# Shaping a nanobody against an acetyltransferase

A tryptophan on a strand of the target lies amid the site this nanobody covers, with aromatic residues and glutamates around it. The target is ribosomal-protein-alanine acetyltransferase from Desulfatiglans. Every structure here is a computer model, and every binding outcome is a prediction drawn from those models.

Target sequence: MIAYVEVTAANFERYCSEICRLEETAFRTPWSEAAYRQELDNPVSRLWVLLEGGSFAGYACFWIFAQELHIMKIALLAPMRGRGLASKLMERIVAEGGAAGARSAWLEVRPSNAAALRLYARQGFEEVGRRRSYYSDSGEDAVLMSRSILQYSASGEL

Starting nanobody: QVQLVESGGGLVQAGGSLRLSCAASGRTDGILYMGWFRQAPGKERDIVAAITGRLGSPYYADSVKGRFTISRDNAKNTVYLQMNSLKPEDTAVYYCNAVSYNYLRGRRWDSWGQGTQVTVSS

Co-folded model of the target and the binder:
Amino acid sequence: MIAYVEVTAANFERYCSEICRLEETAFRTPWSEAAYRQELDNPVSRLWVLLEGGSFAGYACFWIFAQELHIMKIALLAPMRGRGLASKLMERIVAEGGAAGARSAWLEVRPSNAAALRLYARQGFEEVGRRRSYYSDSGEDAVLMSRSILQYSASGEL
Amino acid sequence: QVQLVESGGGLVQAGGSLRLSCAASGRTDGILYMGWFRQAPGKERDIVAAITGRLGSPYYADSVKGRFTISRDNAKNTVYLQMNSLKPEDTAVYYCNAVSYNYLRGRRWDSWGQGTQVTVSS
Repeated sequence: MIAYVEVTAANFERYCSEICRLEETAFRTPWSEAAYRQELDNPVSRLWVLLEGGSFAGYACFWIFAQELHIMKIALLAPMRGRGLASKLMERIVAEGGAAGARSAWLEVRPSNAAALRLYARQGFEEVGRRRSYYSDSGEDAVLMSRSILQYSASGEL
Repeated sequence: QVQLVESGGGLVQAGGSLRLSCAASGRTDGILYMGWFRQAPGKERDIVAAITGRLGSPYYADSVKGRFTISRDNAKNTVYLQMNSLKPEDTAVYYCNAVSYNYLRGRRWDSWGQGTQVTVSS
């Protein structure tokens, strides 16, 4: 059973160790615990934990502001990859953004991260730009990707 | 790393208009959005309006919707706040804000202008 848990200041201590451990294994430049605490104080930021059968499976950080959804971080534990969970998490995040009024979604990704690029392409994202030499650890450009988010009225009109 | 220069404040009669400007310089490529906050005496600093750097999507606090318009000149890295139908309760120091984000480090930082006084007399 898959569950999505919103992380707040009240429950962060419950998930902090798992988030930080996954950060250290999943990313070449992991976010610090302090960076996550800053996100908890940011009113536009959402931090979610994904649970599989009640166990920590991954997390995501995203912003919803001014009709835009920005996906800042997404990660799954290695055993949880290749099972469609990242696609489901992305779909749920995009739906949350749309429900909150977002018309577009944005993210940045390393060009060397082929798995993430494939995931984002399947989720309807397209490359719209690059930031030169953005990743200081590798010298890679950041690939800027976006997609539109369709909005439906309460009457079912497009 | 981002410097913000505000202008356009002043004294105006109720029902009048003012236009605030905020020019950004320095490391502007990391800015996700710019906007205006205001702080009345004895009150917290509250968001007024903001505009995103990607699509120029505006946001307005409920108290100013329909009266204030935020816009951006990307060529000049300048954001404008057109304030119409001003009321005495709009009296405050108005601060320009730029929100920058470093995705690699998960680091948000805010840059602030020095503030410009807007005073609306009845």

Numbering is sequential along each chain. Residues belong to the nanobody unless labelled as the target's. Each variant is made from, and compared with, the working design, the best one so far.

## The loops around the target's Trp63 and Glu68

What does Leu32Val do in CDR1, the first binding loop?

Result: The variant is expected to be a much weaker binder. Leu32 rests against the target's Trp63, and with the shorter valine, which may not reach the ring, no reliable complex emerges.

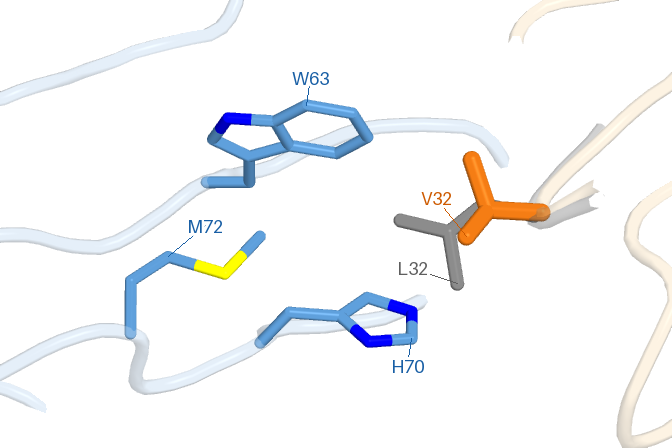
Leu32Val near the target's Trp63, His70 and Met72, with the old side chain gray, the new one orange and target residues blue. Throughout, dashed lines are the polar contacts of just the one model drawn; only those that persist from model to model count as bonds in the text.

How does Leu55Gly fare in CDR2?

Result: Predicted binding is about the same, so the working design stays. Glycine gives up leucine's packing on the target's Trp106 but keeps the backbone hydrogen bond to the target's Glu68. The side chain appears dispensable.

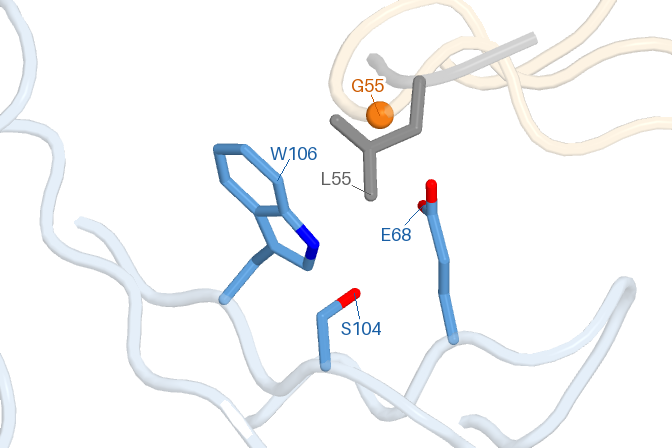
Leu55Gly near the target's Glu68, Ser104 and Trp106.

What follows from Leu32Pro in CDR1?

Result: A far weaker binder is expected, with no dependable placement on the target. Proline restricts the backbone and, like valine, probably cannot reproduce leucine's contact with the target's Trp63.

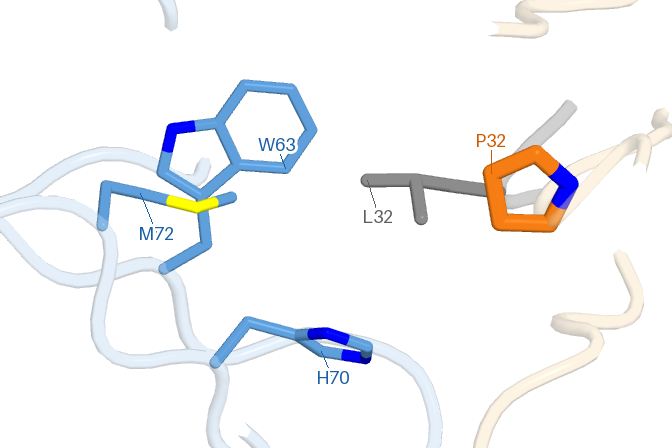
Leu32Pro overlaid on the working design's pose, near the target's Trp63, His70 and Met72.

How do Tyr101Phe, Asn102Asp and Arg108Tyr act together in CDR3?

Result: Expected binding weakens sharply, and the modelled pose is uncertain. Tyr101 had packed on the target's Trp31, Trp63 and Met72 and hydrogen-bonded to its Glu39, while Asn102 only grazed its Tyr134. Arg108 had bonded to the target's Gln38 and Asn42 and leaned on its Trp63. This variant cannot separate the three effects.

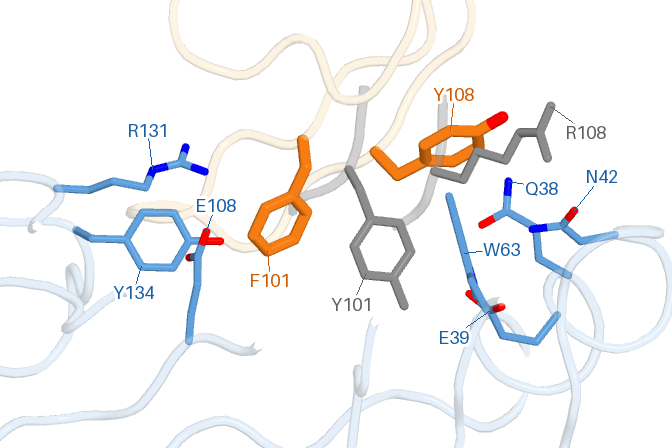
Tyr101Phe and Arg108Tyr overlaid on the working design's pose, near the target's Gln38, Glu39, Asn42 and Trp63.

What about Arg54Ala, Leu55Gly and Ser57Asn in CDR2?

Result: This variant is expected to be a stronger binder and becomes the working design, with all three substitutions. Asn57 keeps serine's contact with the target's Ala66 and adds a hydrogen bond to its Glu68, which Gly55 also holds through the backbone. Ala54 still touches the target's Trp106, shedding both a salt bridge to its Glu108 and a like-charge encounter with its Arg131. The new hydrogen bond may help, but it is not tested alone here.

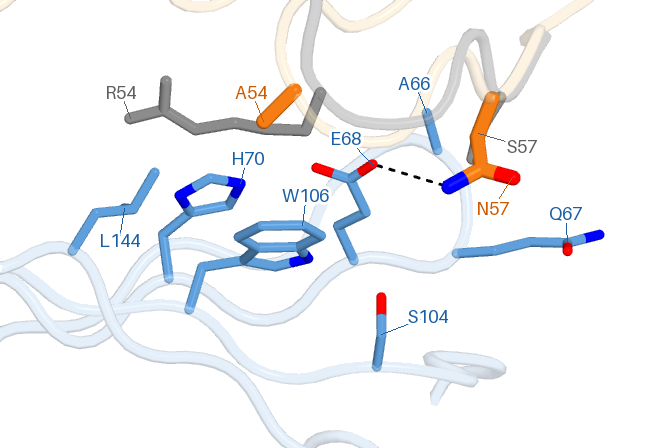
Arg54Ala and Ser57Asn near the target's Ala66, Glu68, Trp106 and Leu144.

What happens with Asn57Val in CDR2?

Result: The prediction is a much weaker binder, lacking a credible pose. Valine's side chain cannot donate the hydrogen bond that asparagine gives the target's Glu68, a likely cause.

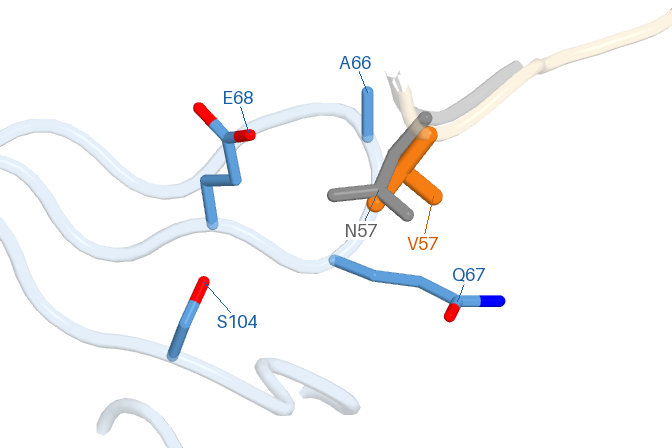
Asn57Val near the target's Ala66, Gln67 and Glu68.

## The target's aromatic patch and its edges

What comes of Tyr33Leu, Tyr59Phe and Gly106Asn, one in each loop?

Result: Together they are expected to make a far weaker binder, and no trustworthy complex forms. Both tyrosines had packed on the target's Phe65, while Gly106 skimmed its Trp31 and nearby helix. Reduced aromatic packing or crowding at position 106 could be responsible.

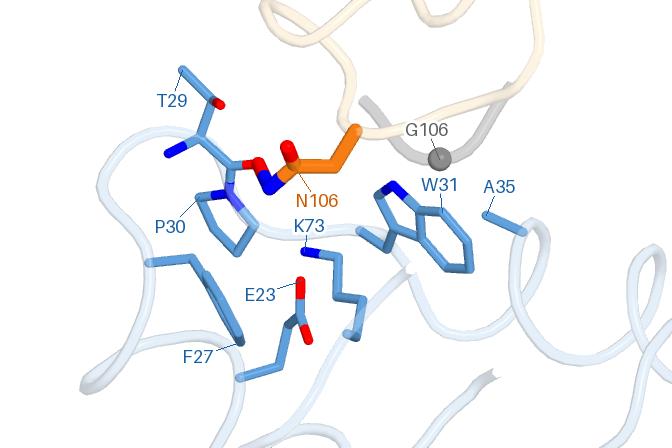
Gly106Asn near the target's Thr29, Trp31 and Ala35.

How does Tyr33Arg behave in CDR1?

Result: Modelled binding falls steeply, leaving the pose unresolved. Tyr33 lies against the target's Trp63 and Phe65, a nonpolar surface that probably suits a ring better than a flexible, charged chain.

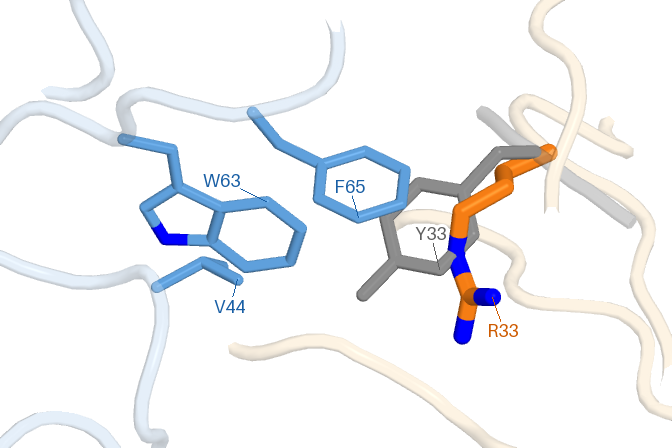
Tyr33Arg overlaid on the working design's pose, near the target's Val44, Trp63 and Phe65.

And Asn57Tyr in CDR2?

Result: A much weaker binder is expected, with no convincing fit. Tyrosine can donate a hydrogen bond, but its hydroxyl lies much farther out than asparagine's amide and may miss the target's Glu68.

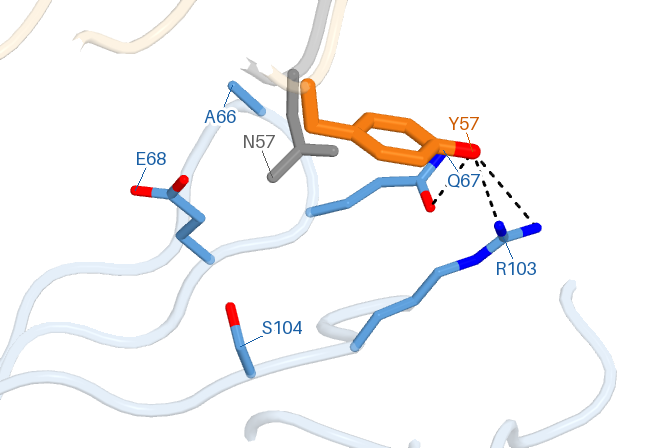
Asn57Tyr near the target's Ala66, Gln67 and Glu68.

What do Leu32Val and Tyr33Trp in CDR1 do alongside Tyr101Leu in CDR3?

Result: The combination is predicted to bind far more weakly and finds no reliable pose. All three original residues touch the target's Trp63. Leu32Val was already damaging alone, so little can be concluded about the other two.

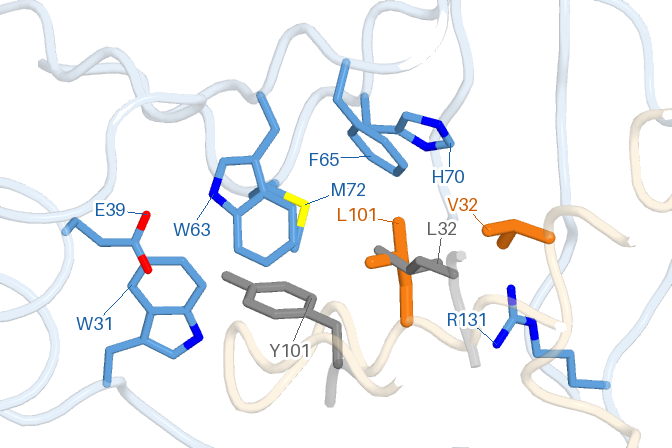
Tyr101Leu and Leu32Val near the target's Trp31, Glu39, Trp63 and Met72.

What does Ala54Arg, which restores the starting residue, do in CDR2?

Result: It is expected to give a stronger binder and is carried forward. Alanine touched only the target's Trp106; arginine also reaches its Leu144 and pairs with its Glu108, apparently outweighing the nearby positive charge of its Arg131. With Arg54 back and Leu55Gly neutral alone, Ser57Asn is the likely source of the earlier gain.

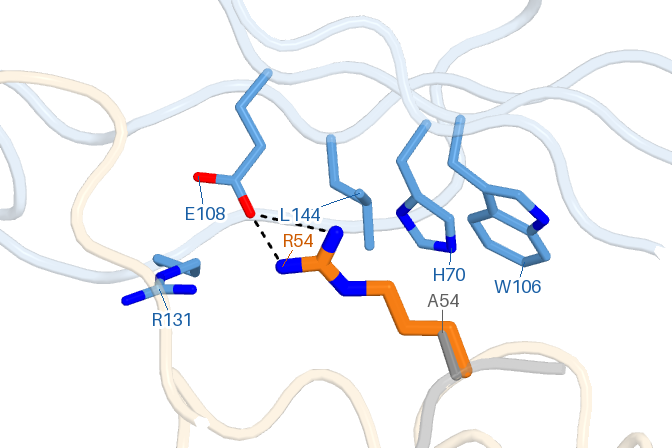
Ala54Arg near the target's Trp106, Glu108, Arg131 and Leu144.

How do Thr52Glu in CDR2 and Arg105Gln and Gly106Ala in CDR3 fare?

Result: Expected binding is much weaker, and the nanobody cannot be placed with confidence. Thr52 had hydrogen-bonded to the target's Glu68, which a glutamate would plausibly repel. Arg105 had packed on the target's Thr29 and Gly106 lay close to the surface, so those substitutions may contribute too.

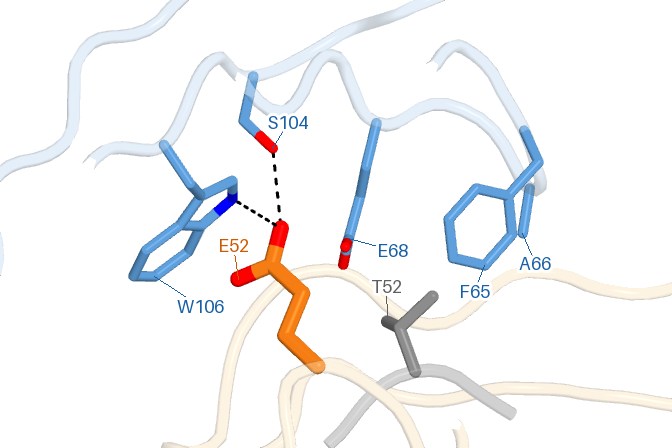
Thr52Glu near the target's Phe65, Glu68 and Trp106.

## CDR3 and the loop contacts

What does Tyr101Phe do by itself in CDR3?

Result: The variant is expected to be a stronger binder and takes over as the working design. The ring still packs on the target's Trp31, Trp63 and Met72, but the hydrogen bond to its Glu39 goes, as does Arg54's salt bridge. Those losses do not explain a gain; perhaps this largely nonpolar spot prefers a ring without a hydroxyl.

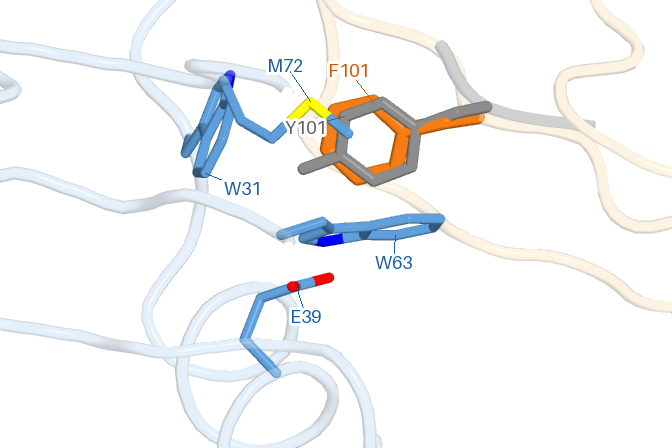
Tyr101Phe near the target's Trp31, Glu39, Trp63 and Met72.

What about its CDR3 neighbour, with Asn102Asp?

Result: An equally strong binder is expected, roughly, and Asn102 stays. Aspartate turns a glancing contact with the target's Tyr134 into a hydrogen bond, while Arg105 leaves the target's Thr29. Since neither this substitution nor Tyr101Phe hurts alone, Arg108Tyr is the main suspect in their earlier combination, although the surrounding design has changed.

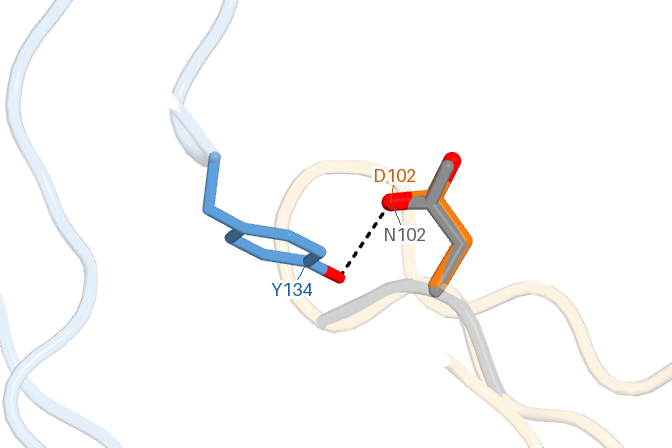
Asn102Asp near the target's Tyr134.

What follows from Asn57Met in CDR2 with Phe101Asn and Arg108His in CDR3?

Result: These are expected to yield a far weaker binder, without a dependable pose. They remove an amide bonded to the target's Glu68, a ring packed on its two tryptophans, and a long side chain reaching its Asn42 and Trp63. Any of these losses could matter.

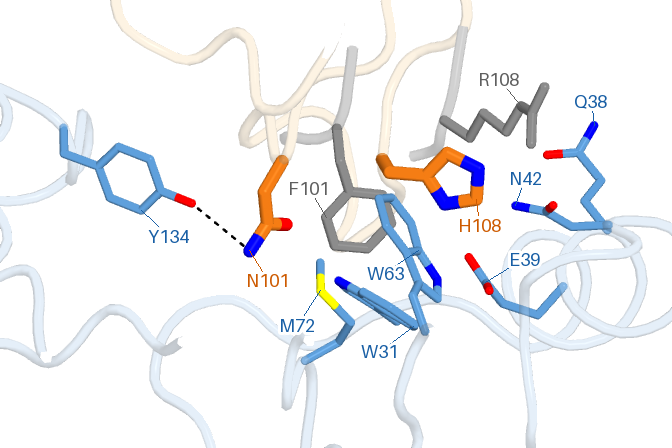
Phe101Asn and Arg108His near the target's Trp31, Asn42, Trp63 and Met72.

How does Leu104Tyr fare in CDR3?

Result: A weaker binder is predicted, and leucine is kept. Tyrosine retains the packing on the target's Thr29, Tyr135 and Asp137 and adds hydrogen bonds to its Thr29, Ser136 and Asp137 backbone. However, Tyr103 stops packing on the target's Tyr134, and Arg105 on its Thr29. The larger ring may gain contacts at its neighbours' expense.

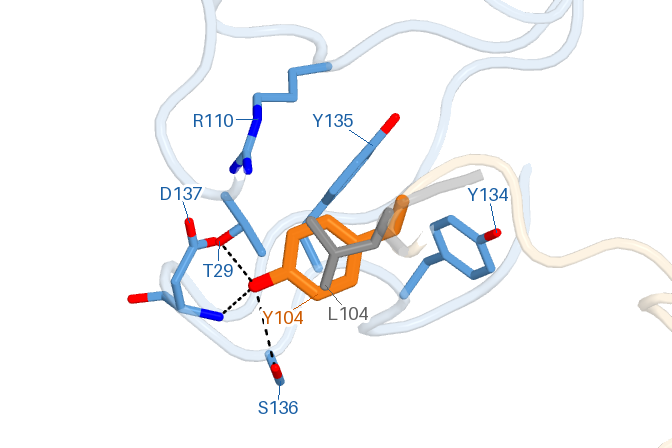
Leu104Tyr near the target's Thr29, Tyr134, Tyr135, Ser136 and Asp137.

What does Gly56Ser do in CDR2?

Result: The variant is expected to bind much more weakly, and its placement is uncertain. Gly56 only brushes the target's Glu68, so contacts offer little explanation. The loop may need a backbone turn that glycine adopts most easily.

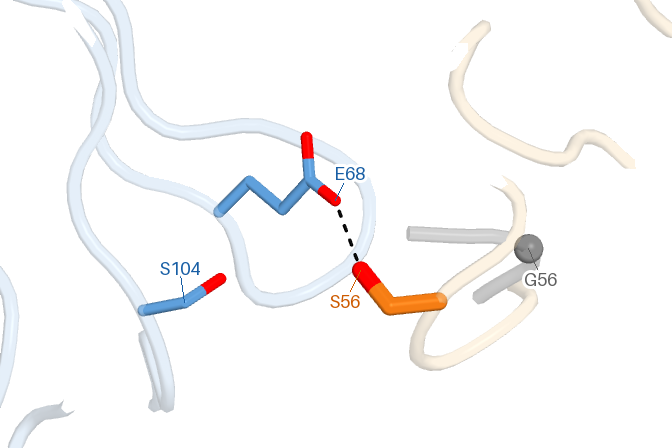
Gly56Ser near the target's Glu68 and Ser104.

## What the target wants

The best design carries Leu55Gly, Ser57Asn and Tyr101Phe. It has a confidently modelled interface and is expected to be a much stronger binder than the starting nanobody.

Final nanobody: QVQLVESGGGLVQAGGSLRLSCAASGRTDGILYMGWFRQAPGKERDIVAAITGRGGNPYYADSVKGRFTISRDNAKNTVYLQMNSLKPEDTAVYYCNAVSFNYLRGRRWDSWGQGTQVTVSS

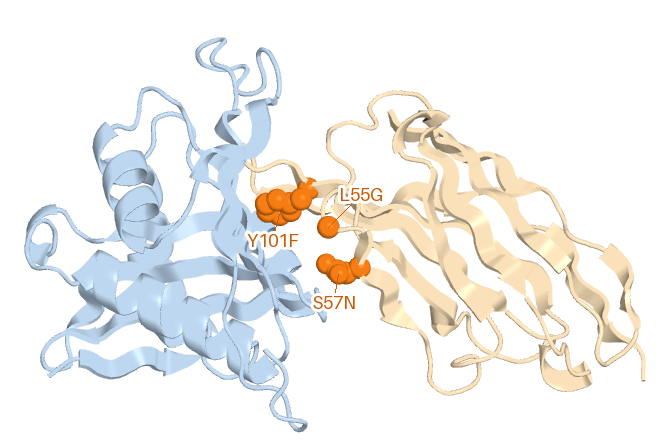
The whole final complex, with the target pale blue, the nanobody pale orange and side chains that differ from the start as orange spheres.

The predictions favor nonpolar and aromatic packing around the target's Trp63 and Phe65: leucine at 32, tyrosine at 33 and phenylalanine at 101. Tyr59 and Arg108 also touch this patch, though neither is tested alone.

At the target's Glu68, they favor compact hydrogen-bond donors, namely Asn57, Thr52 and the backbone at 55, with glycine retained at 56. Position 54 does better with arginine's long reach across the target's Trp106 and Leu144 than with alanine, and position 104 does better with leucine than tyrosine.

The models argue against valine or proline at 32, arginine at 33, valine or tyrosine at 57, and serine at 56. Extra hydrogen bonds alone are a poor guide: adding them at 102 and 104 brings no predicted gain, while the design improves when position 101 gives one up.